Biochemist: The target is a putative flagellar FlbD family protein from Bacillota.

Target sequence: MIKLTKFNSQTNKKGEFVLNAEIIETIEETPDTVITLTNGKKFIVEEAMDEIVRRVMKYRRALHQF

Starting binder: SAIRDLRGLVRVLTVAARPGYRVDARRVARVIDRVVGRVPPETELIEQARGLLRRTARELRAASSPRRIKEIVRRARLRAKSHLRLVIEANQ

Predicted starting complex, target first:
């Protein structure tokens, strides 16, 4: 699970959400960051692609330490 | 429709981004706000596109130089085109 932020949340309330990193199919910057899930759903987040990759890799390392 | 209105704004930004075209930043910002005001936030992708464009209008009003205005418009054009593509794909 990784924490992300929905693009252009305009409220003081955070647009933060948690995503199952295992269902991410692609991450593209075109130029905003677009995540495509394995079910074909697409959405835009505030985080840069490199930051998302870093969070996914951290998540995967934690899983493999068992 | 939301797609027609967003296409219209991409065209406005495309014209404004042309080399040598002198941009009236306040007029472009007013056009953005007027059009965005009539686009219903039917989906999350549409609401995100509306937010991008409202941010663009705010940046244009705050811009202090023609160079900054062009930078805003060129970046906004690329981003708006990307958002429009996603909105169209989701509607298919």
């Amino acid at each position: 699970m990784i924490k992300l932020t929905k693009f252009n949340s305009q409220t003081n309330k955070k647009g933060e959400f948690v995503l199952n990193a295992e269902i991410i199919e692609t991450i593209e910057e075109t130029p905003d960051t677009v995540i495509t899930l394995t079910n074909g759903k697409k959405f835009i987040v505030e985080e840069a692609m490199d930051e998302i990759v870093r969070r996914v890799m951290k998540y995967r390392r934690a899983l493999h330490q068992f | 429709s939301a797609i027609r209105d967003l296409r219209g704004l991409v065209r406005v930004l495309t014209v404004a981004a042309r080399p040598g075209y002198r941009v009236d930043a306040r007029r472009v910002a007013r056009v953005i706000d007027r059009v965005v005001g009539r686009v219903p936030p039917e989906t999350e992708l549409i609401e995100q596109a509306r937010g991008l464009l409202r941010r663009t209008a705010r940046e244009l009003r705050a811009a202090s130089s023609p160079r900054r205005i062009k930078e805003i418009v060129r970046r906004a054009r690329l981003r708006a085109k990307s958002h429009l593509r996603l909105v169209i794909e989701a509607n298919q």

Structural biologist: All structures and outcomes here are computed predictions, and none has been confirmed by experiment.

Biochemist: What happens with G51A and S82T?

Structural biologist: Binder Gly51 grazes target Asn8 and Gln10, while Ser82 hydrogen-bonds to target Thr30. The design scores below its parent, the starting binder, which stays. No reliable pose emerges; either added methyl group might crowd the interface.

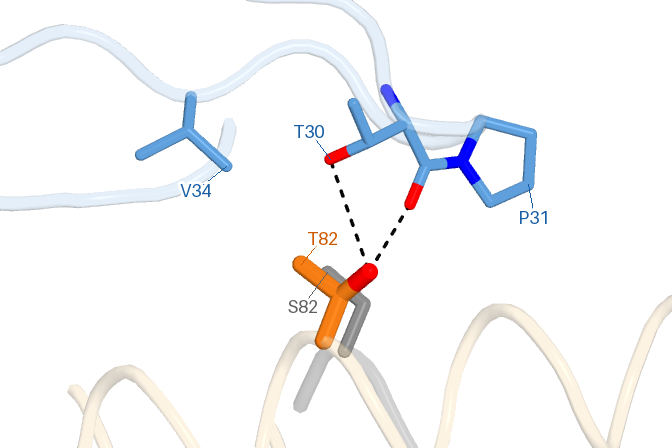
S82T beside target Thr30, Pro31 and Val34, with the old side chain gray, the new one orange and target residues blue. Only one of the repeated predictions is pictured each time, with dashes for its possible hydrogen bonds; the text goes by what most predictions agree on, which may be fewer bonds.

Biochemist: And E44R with L86V?

Structural biologist: Binder Glu44 forms a salt bridge with target Lys6, and Leu86 rests against target Val34 and Ile44. The predicted loss is large. The pose is uncertain, but charge repulsion and reduced hydrophobic reach could both contribute.

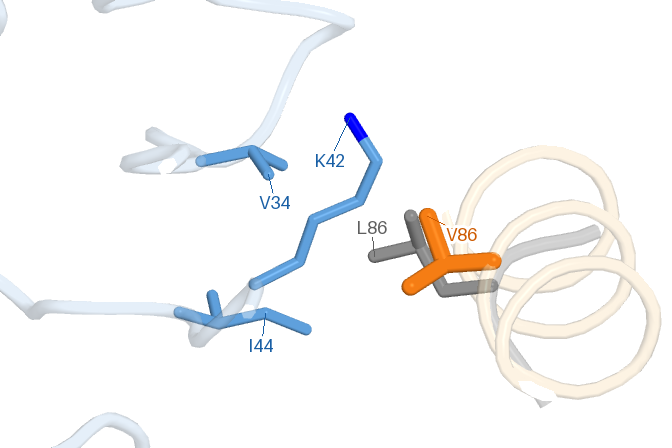
L86V overlaid on the parent's pose, near target Val34, Lys42 and Ile44.

Biochemist: What about R54L and L86W?

Structural biologist: Binder Arg54 only brushes target Gln10; Leu86 covers that same hydrophobic patch. This design scores above the parent and replaces it. Trp86 keeps the contacts with target Val34 and Ile44, while Leu54 has no steady partner. Binder Leu45 adds packing with target Lys42 and Phe43, and Gln48 gains a hydrogen bond to the target's Phe7 backbone, although binder His83 loses its contacts. The broad indole may seat the binder better, but its effect isn't isolated.

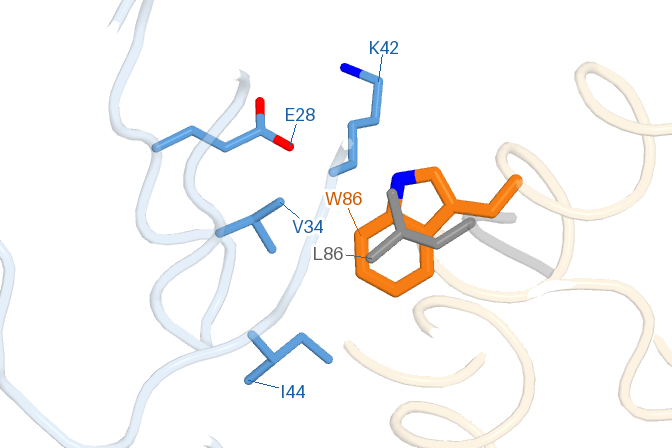
L86W among target Glu28, Val34, Lys42 and Ile44.

Biochemist: From that parent, how do L54R and R77L fare?

Structural biologist: Neither binder residue steadily touches the target. The design scores about level with the parent, which is kept. The replacements make no lasting contact either, probably explaining the indifference.

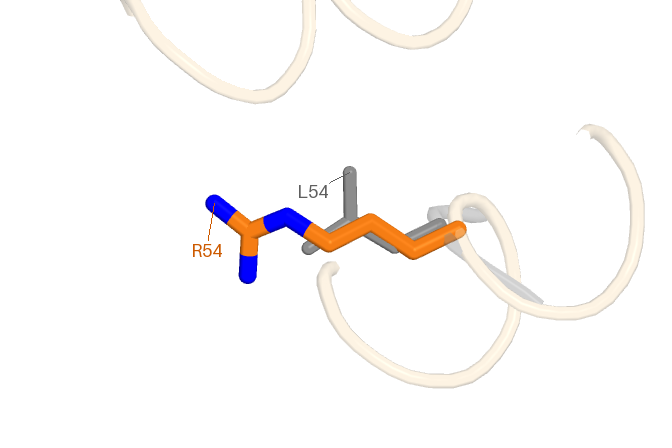
L54R, with no target residue near enough to draw.

Biochemist: What do R55Q and W86A do?

Structural biologist: Binder Arg55 lies against target Phe7, and Trp86 against target Val34 and Ile44. The result is a large predicted loss. Gln55 and Ala86 merely skim the target. New polar contacts elsewhere apparently cannot make up for the missing packing.

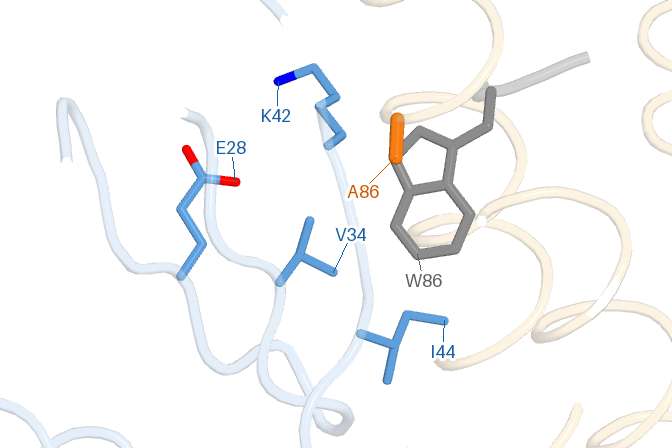
W86A near target Glu28, Val34, Lys42 and Ile44.

Biochemist: Take E44F, L45F, R55K and L78R together.

Structural biologist: Binder Glu44 pairs with target Lys6 and Lys41, and Leu45 nestles against target Lys42, Phe43 and Ile44. Binder Arg55 and Leu78 touch target Phe7 and Pro31, respectively. This scores far below the parent. Without a dependable pose, lost salt bridges and disrupted packing are only plausible causes.

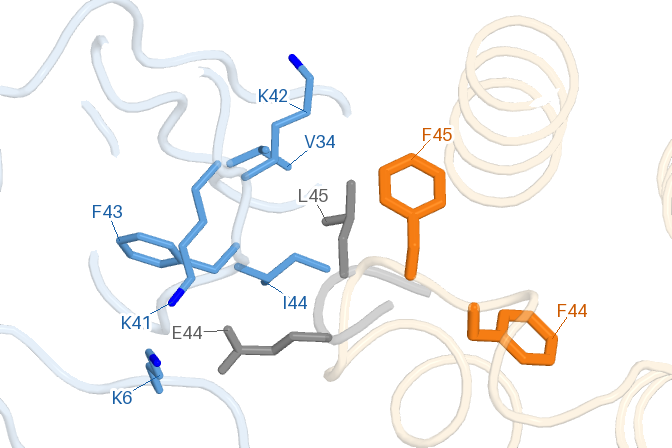
L45F and E44F overlaid on the parent's pose, near target Lys6, Lys41, Phe43 and Ile44.

Biochemist: And E44Y, L52S, R79S and W86M?

Structural biologist: Besides the Glu44 and Trp86 contacts, this involves binder Leu52, against target Phe7, Asp32 and Ile44, and binder Arg79, which touches target Pro31 and forms a salt bridge with Asp32. A large loss is predicted. The binder has no convincing placement, perhaps because charge pairs and hydrophobic bulk disappear together.

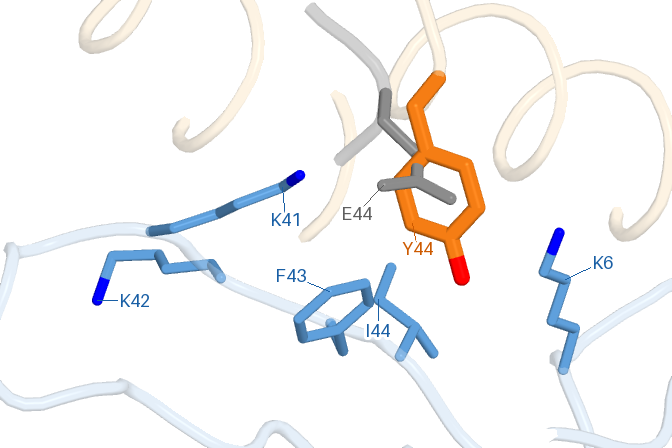
E44Y beside target Lys6, Lys41 and Phe43.

Biochemist: How about V15R, E47D, L54R and H83L?

Structural biologist: Binder Glu47 grazes target Gln10, and the others have no steady contact. There is a predicted gain, so all four carry forward. Asp47 hydrogen-bonds to target Ser9, and binder Leu45 reaches target Val34. The shorter acid may suit the serine hydroxyl, though the other mutations, still without partners, could help indirectly.

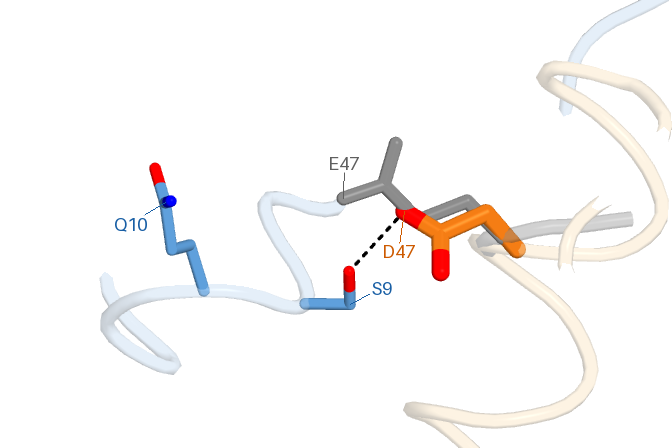
E47D beside target Ser9 and Gln10.

Biochemist: What comes of L52I with R79D?

Structural biologist: Binder Leu52 still meets target Phe7, Asp32 and Ile44, while Arg79 pairs with that aspartate. The design falls far below the parent. Its pose is unresolved, but an acid facing target Asp32 should be repelled, and isoleucine's branching may fit poorly.

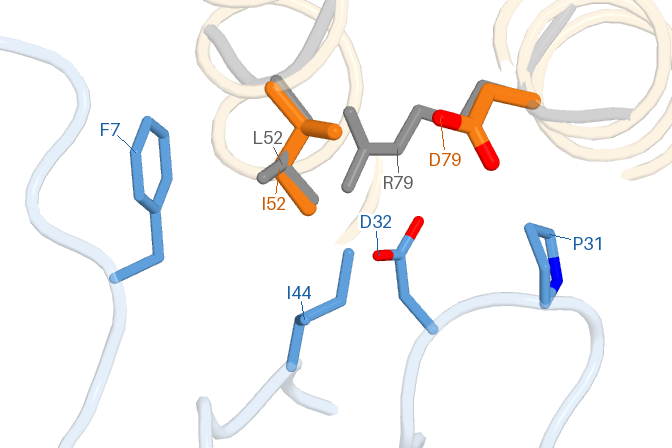
L52I and R79D overlaid on the parent's pose, near target Phe7, Pro31, Asp32 and Ile44.

Biochemist: And L52I with Q48F?

Structural biologist: A helical turn from Leu52, binder Gln48 hydrogen-bonds to the target backbone at Phe7 and Ile44, also packing against both and Phe43. This pair brings a large predicted loss. No trustworthy pose results. Phenylalanine cannot make those hydrogen bonds, though L52I may share the blame.

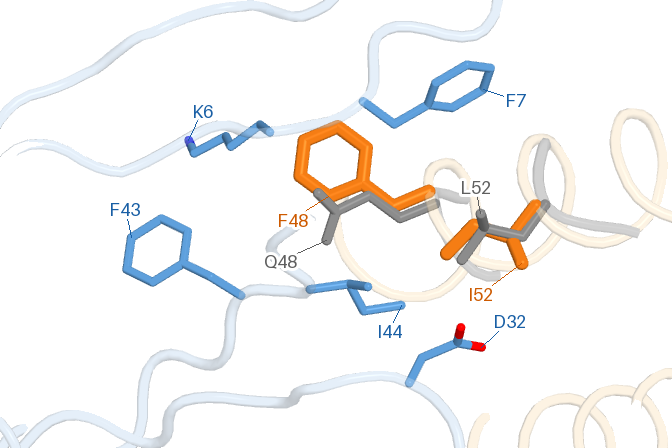
Q48F and L52I among target Phe7, Asp32, Phe43 and Ile44.

Biochemist: What about L52P and R79F?

Structural biologist: Binder Leu52 sits by target Phe7 and Ile44, Arg79 by target Pro31, and both touch target Asp32. The design scores far below the parent. Pro52 hardly reaches the target, and Phe79 lies against target Asp32 and Ile44 with no salt bridge. Proline may also distort the helix, consistent with contacts shifting elsewhere.

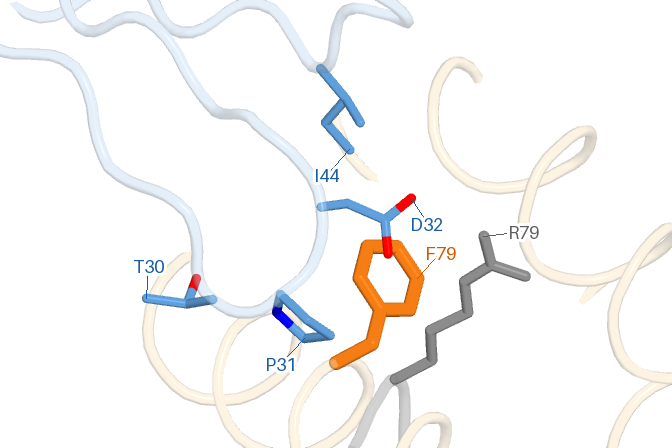
R79F near target Thr30, Pro31, Asp32 and Ile44.

Biochemist: How do L78V and S82T compare?

Structural biologist: Binder Leu78 leans on target Pro31, and Ser82 hydrogen-bonds to the target's Thr30 backbone. The prediction is a large loss. Val78 retains its contact, but Thr82 loses the bond and binder Arg79 leaves target Pro31. Branching close to the backbone may suit this stretch of helix poorly.

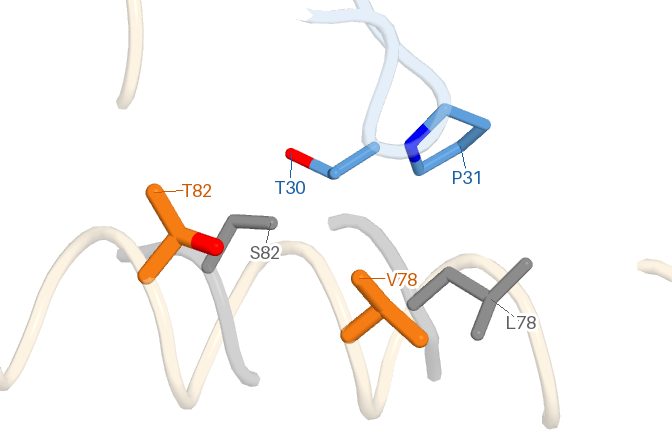
L78V and S82T beside target Thr30 and Pro31.

Biochemist: Suppose G51A comes with R85Q.

Structural biologist: Binder Gly51 skims target Phe7 and Ser9, while Arg85 forms a salt bridge with target Glu28. The score is essentially unchanged, and the parent stays. Ala51 packs against target Phe7, but the salt bridge and some packing elsewhere vanish, so the effects may cancel. This hints that S82T was the costlier mutation in the first design.

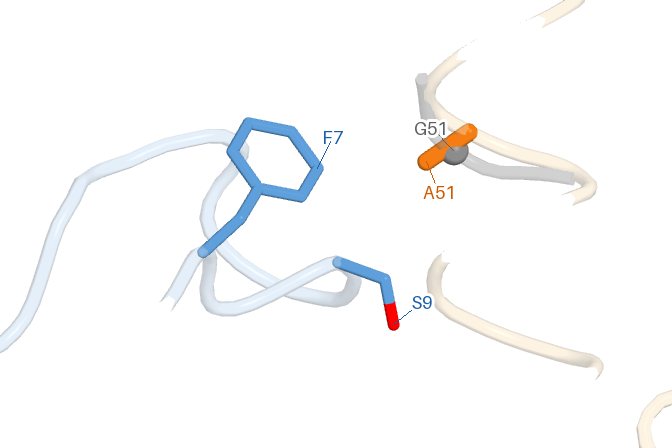
G51A beside target Phe7 and Ser9.

Biochemist: What happens with A49L and R58K?

Structural biologist: Binder Ala49 just reaches target Ile44, and Arg58 brushes target Asn12. The design scores above the parent, and both mutations are kept. Leu49 now packs against target Ile44, while Lys58 has no steady partner. Binder Trp86 settles against target Lys42, and binder Ser82 loses its hydrogen bond. Fuller hydrophobic coverage plausibly outweighs the contacts lost, though K58 may contribute too.

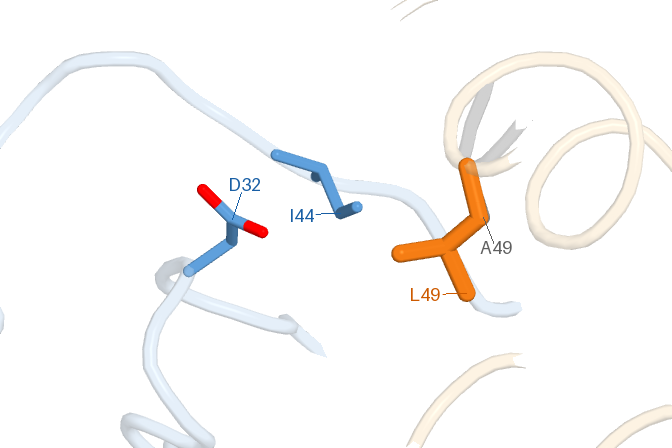
A49L near target Asp32 and Ile44.

Biochemist: And Q48V with R55D?

Structural biologist: Binder Gln48 bridges the target backbone at Phe7 and Ile44, and Arg55 rests on target Phe7. The predicted loss is large. Val48 touches both of Gln48's partners but cannot supply its hydrogen bonds, and Asp55 bonds to target Asn12 instead. Packing alone seems a poor substitute for the amide, although either mutation could be responsible.

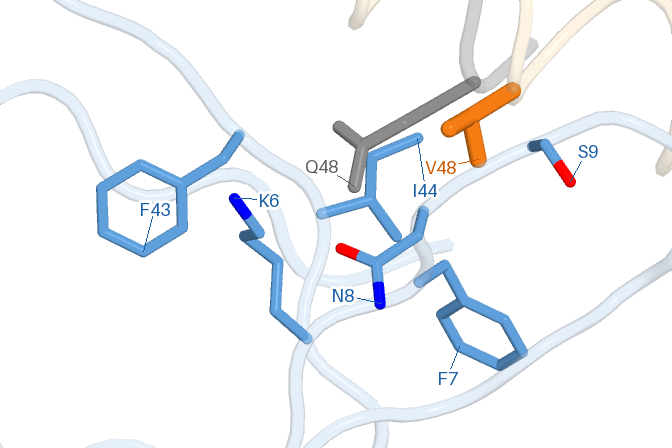
Q48V among target Lys6, Phe7, Phe43 and Ile44.

Biochemist: What do R85Y and W86E give?

Structural biologist: Binder Arg85 pairs with target Glu28, and Trp86 lies along target Lys42. This design scores far below the parent. Tyr85 has no stable contact, while Glu86 forms a salt bridge with target Lys42. That apparently cannot replace the original charge pair and the aromatic surface.

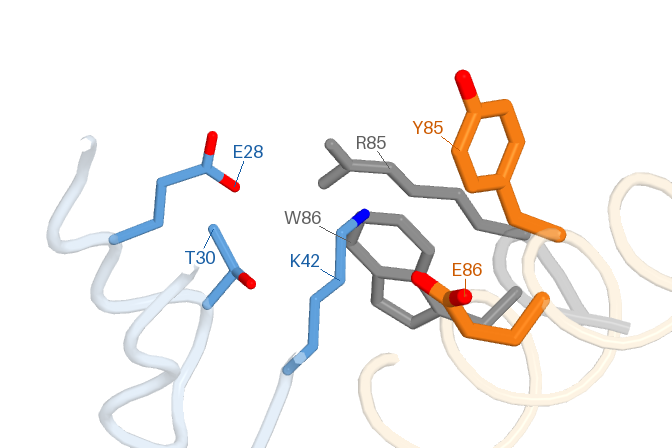
R85Y and W86E near target Glu28, Thr30 and Lys42.

Biochemist: How about Q48W and R79N?

Structural biologist: Binder Gln48 hydrogen-bonds to the target backbone, and Arg79 engages target Pro31 and Asp32. A large predicted loss follows. The pose is unreliable, but tryptophan may be too bulky here, and asparagine lacks arginine's reach and charge.

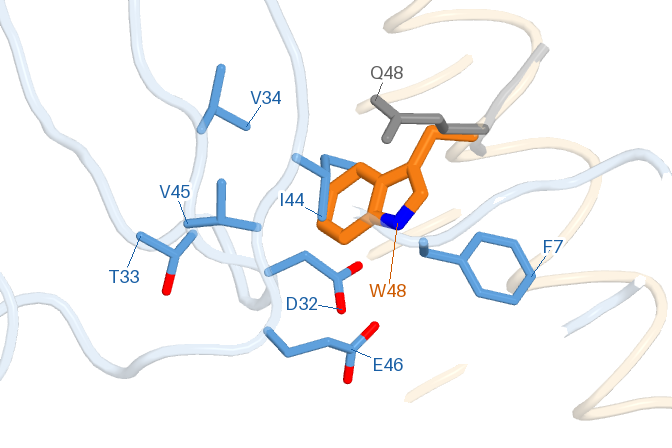
Q48W overlaid on the parent's pose, near target Phe7, Asp32, Val34 and Ile44.

Biochemist: Which design is best overall?

Structural biologist: The one carrying V15R, E47D, A49L, R58K, H83L and L86W. It scores far above the start, with a confidently predicted interface.

Its sequence: SAIRDLRGLVRVLTRAARPGYRVDARRVARVIDRVVGRVPPETELIDQLRGLLRRTAKELRAASSPRRIKEIVRRARLRAKSLLRWVIEANQ

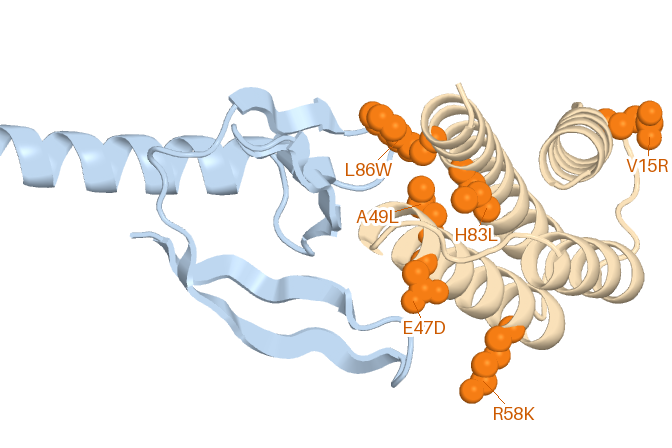
The final complex, with the target pale blue, the binder pale orange and side chains that differ from the start as orange spheres.

Biochemist: So what does this target want from a binder?

Structural biologist: The predictions favor hydrophobic cover over the target's strands around Phe7, Val34, Phe43 and Ile44, supplied by Leu45, Leu49 and Leu52 on the binder's third helix. Among them, Gln48 offers an amide to the target backbone. Nearby, an acid at 44 pairs with target Lys6, Asp47 meets target Ser9, and the long Arg55 side chain lies on target Phe7.

On the fourth helix, they favor Leu78 against target Pro31, Arg79 opposite target Asp32, a small serine at 82 and a large aromatic at 86, by target Lys42. The salt bridge from binder Arg85 to target Glu28 appears more negotiable.

They disfavor reversing the charge at 44 or 79, removing the amide at 48, shrinking 86, and putting beta-branched residues at 52, 78 or 82 or proline at 52. Because the mutations came in groups, each preference remains an inference.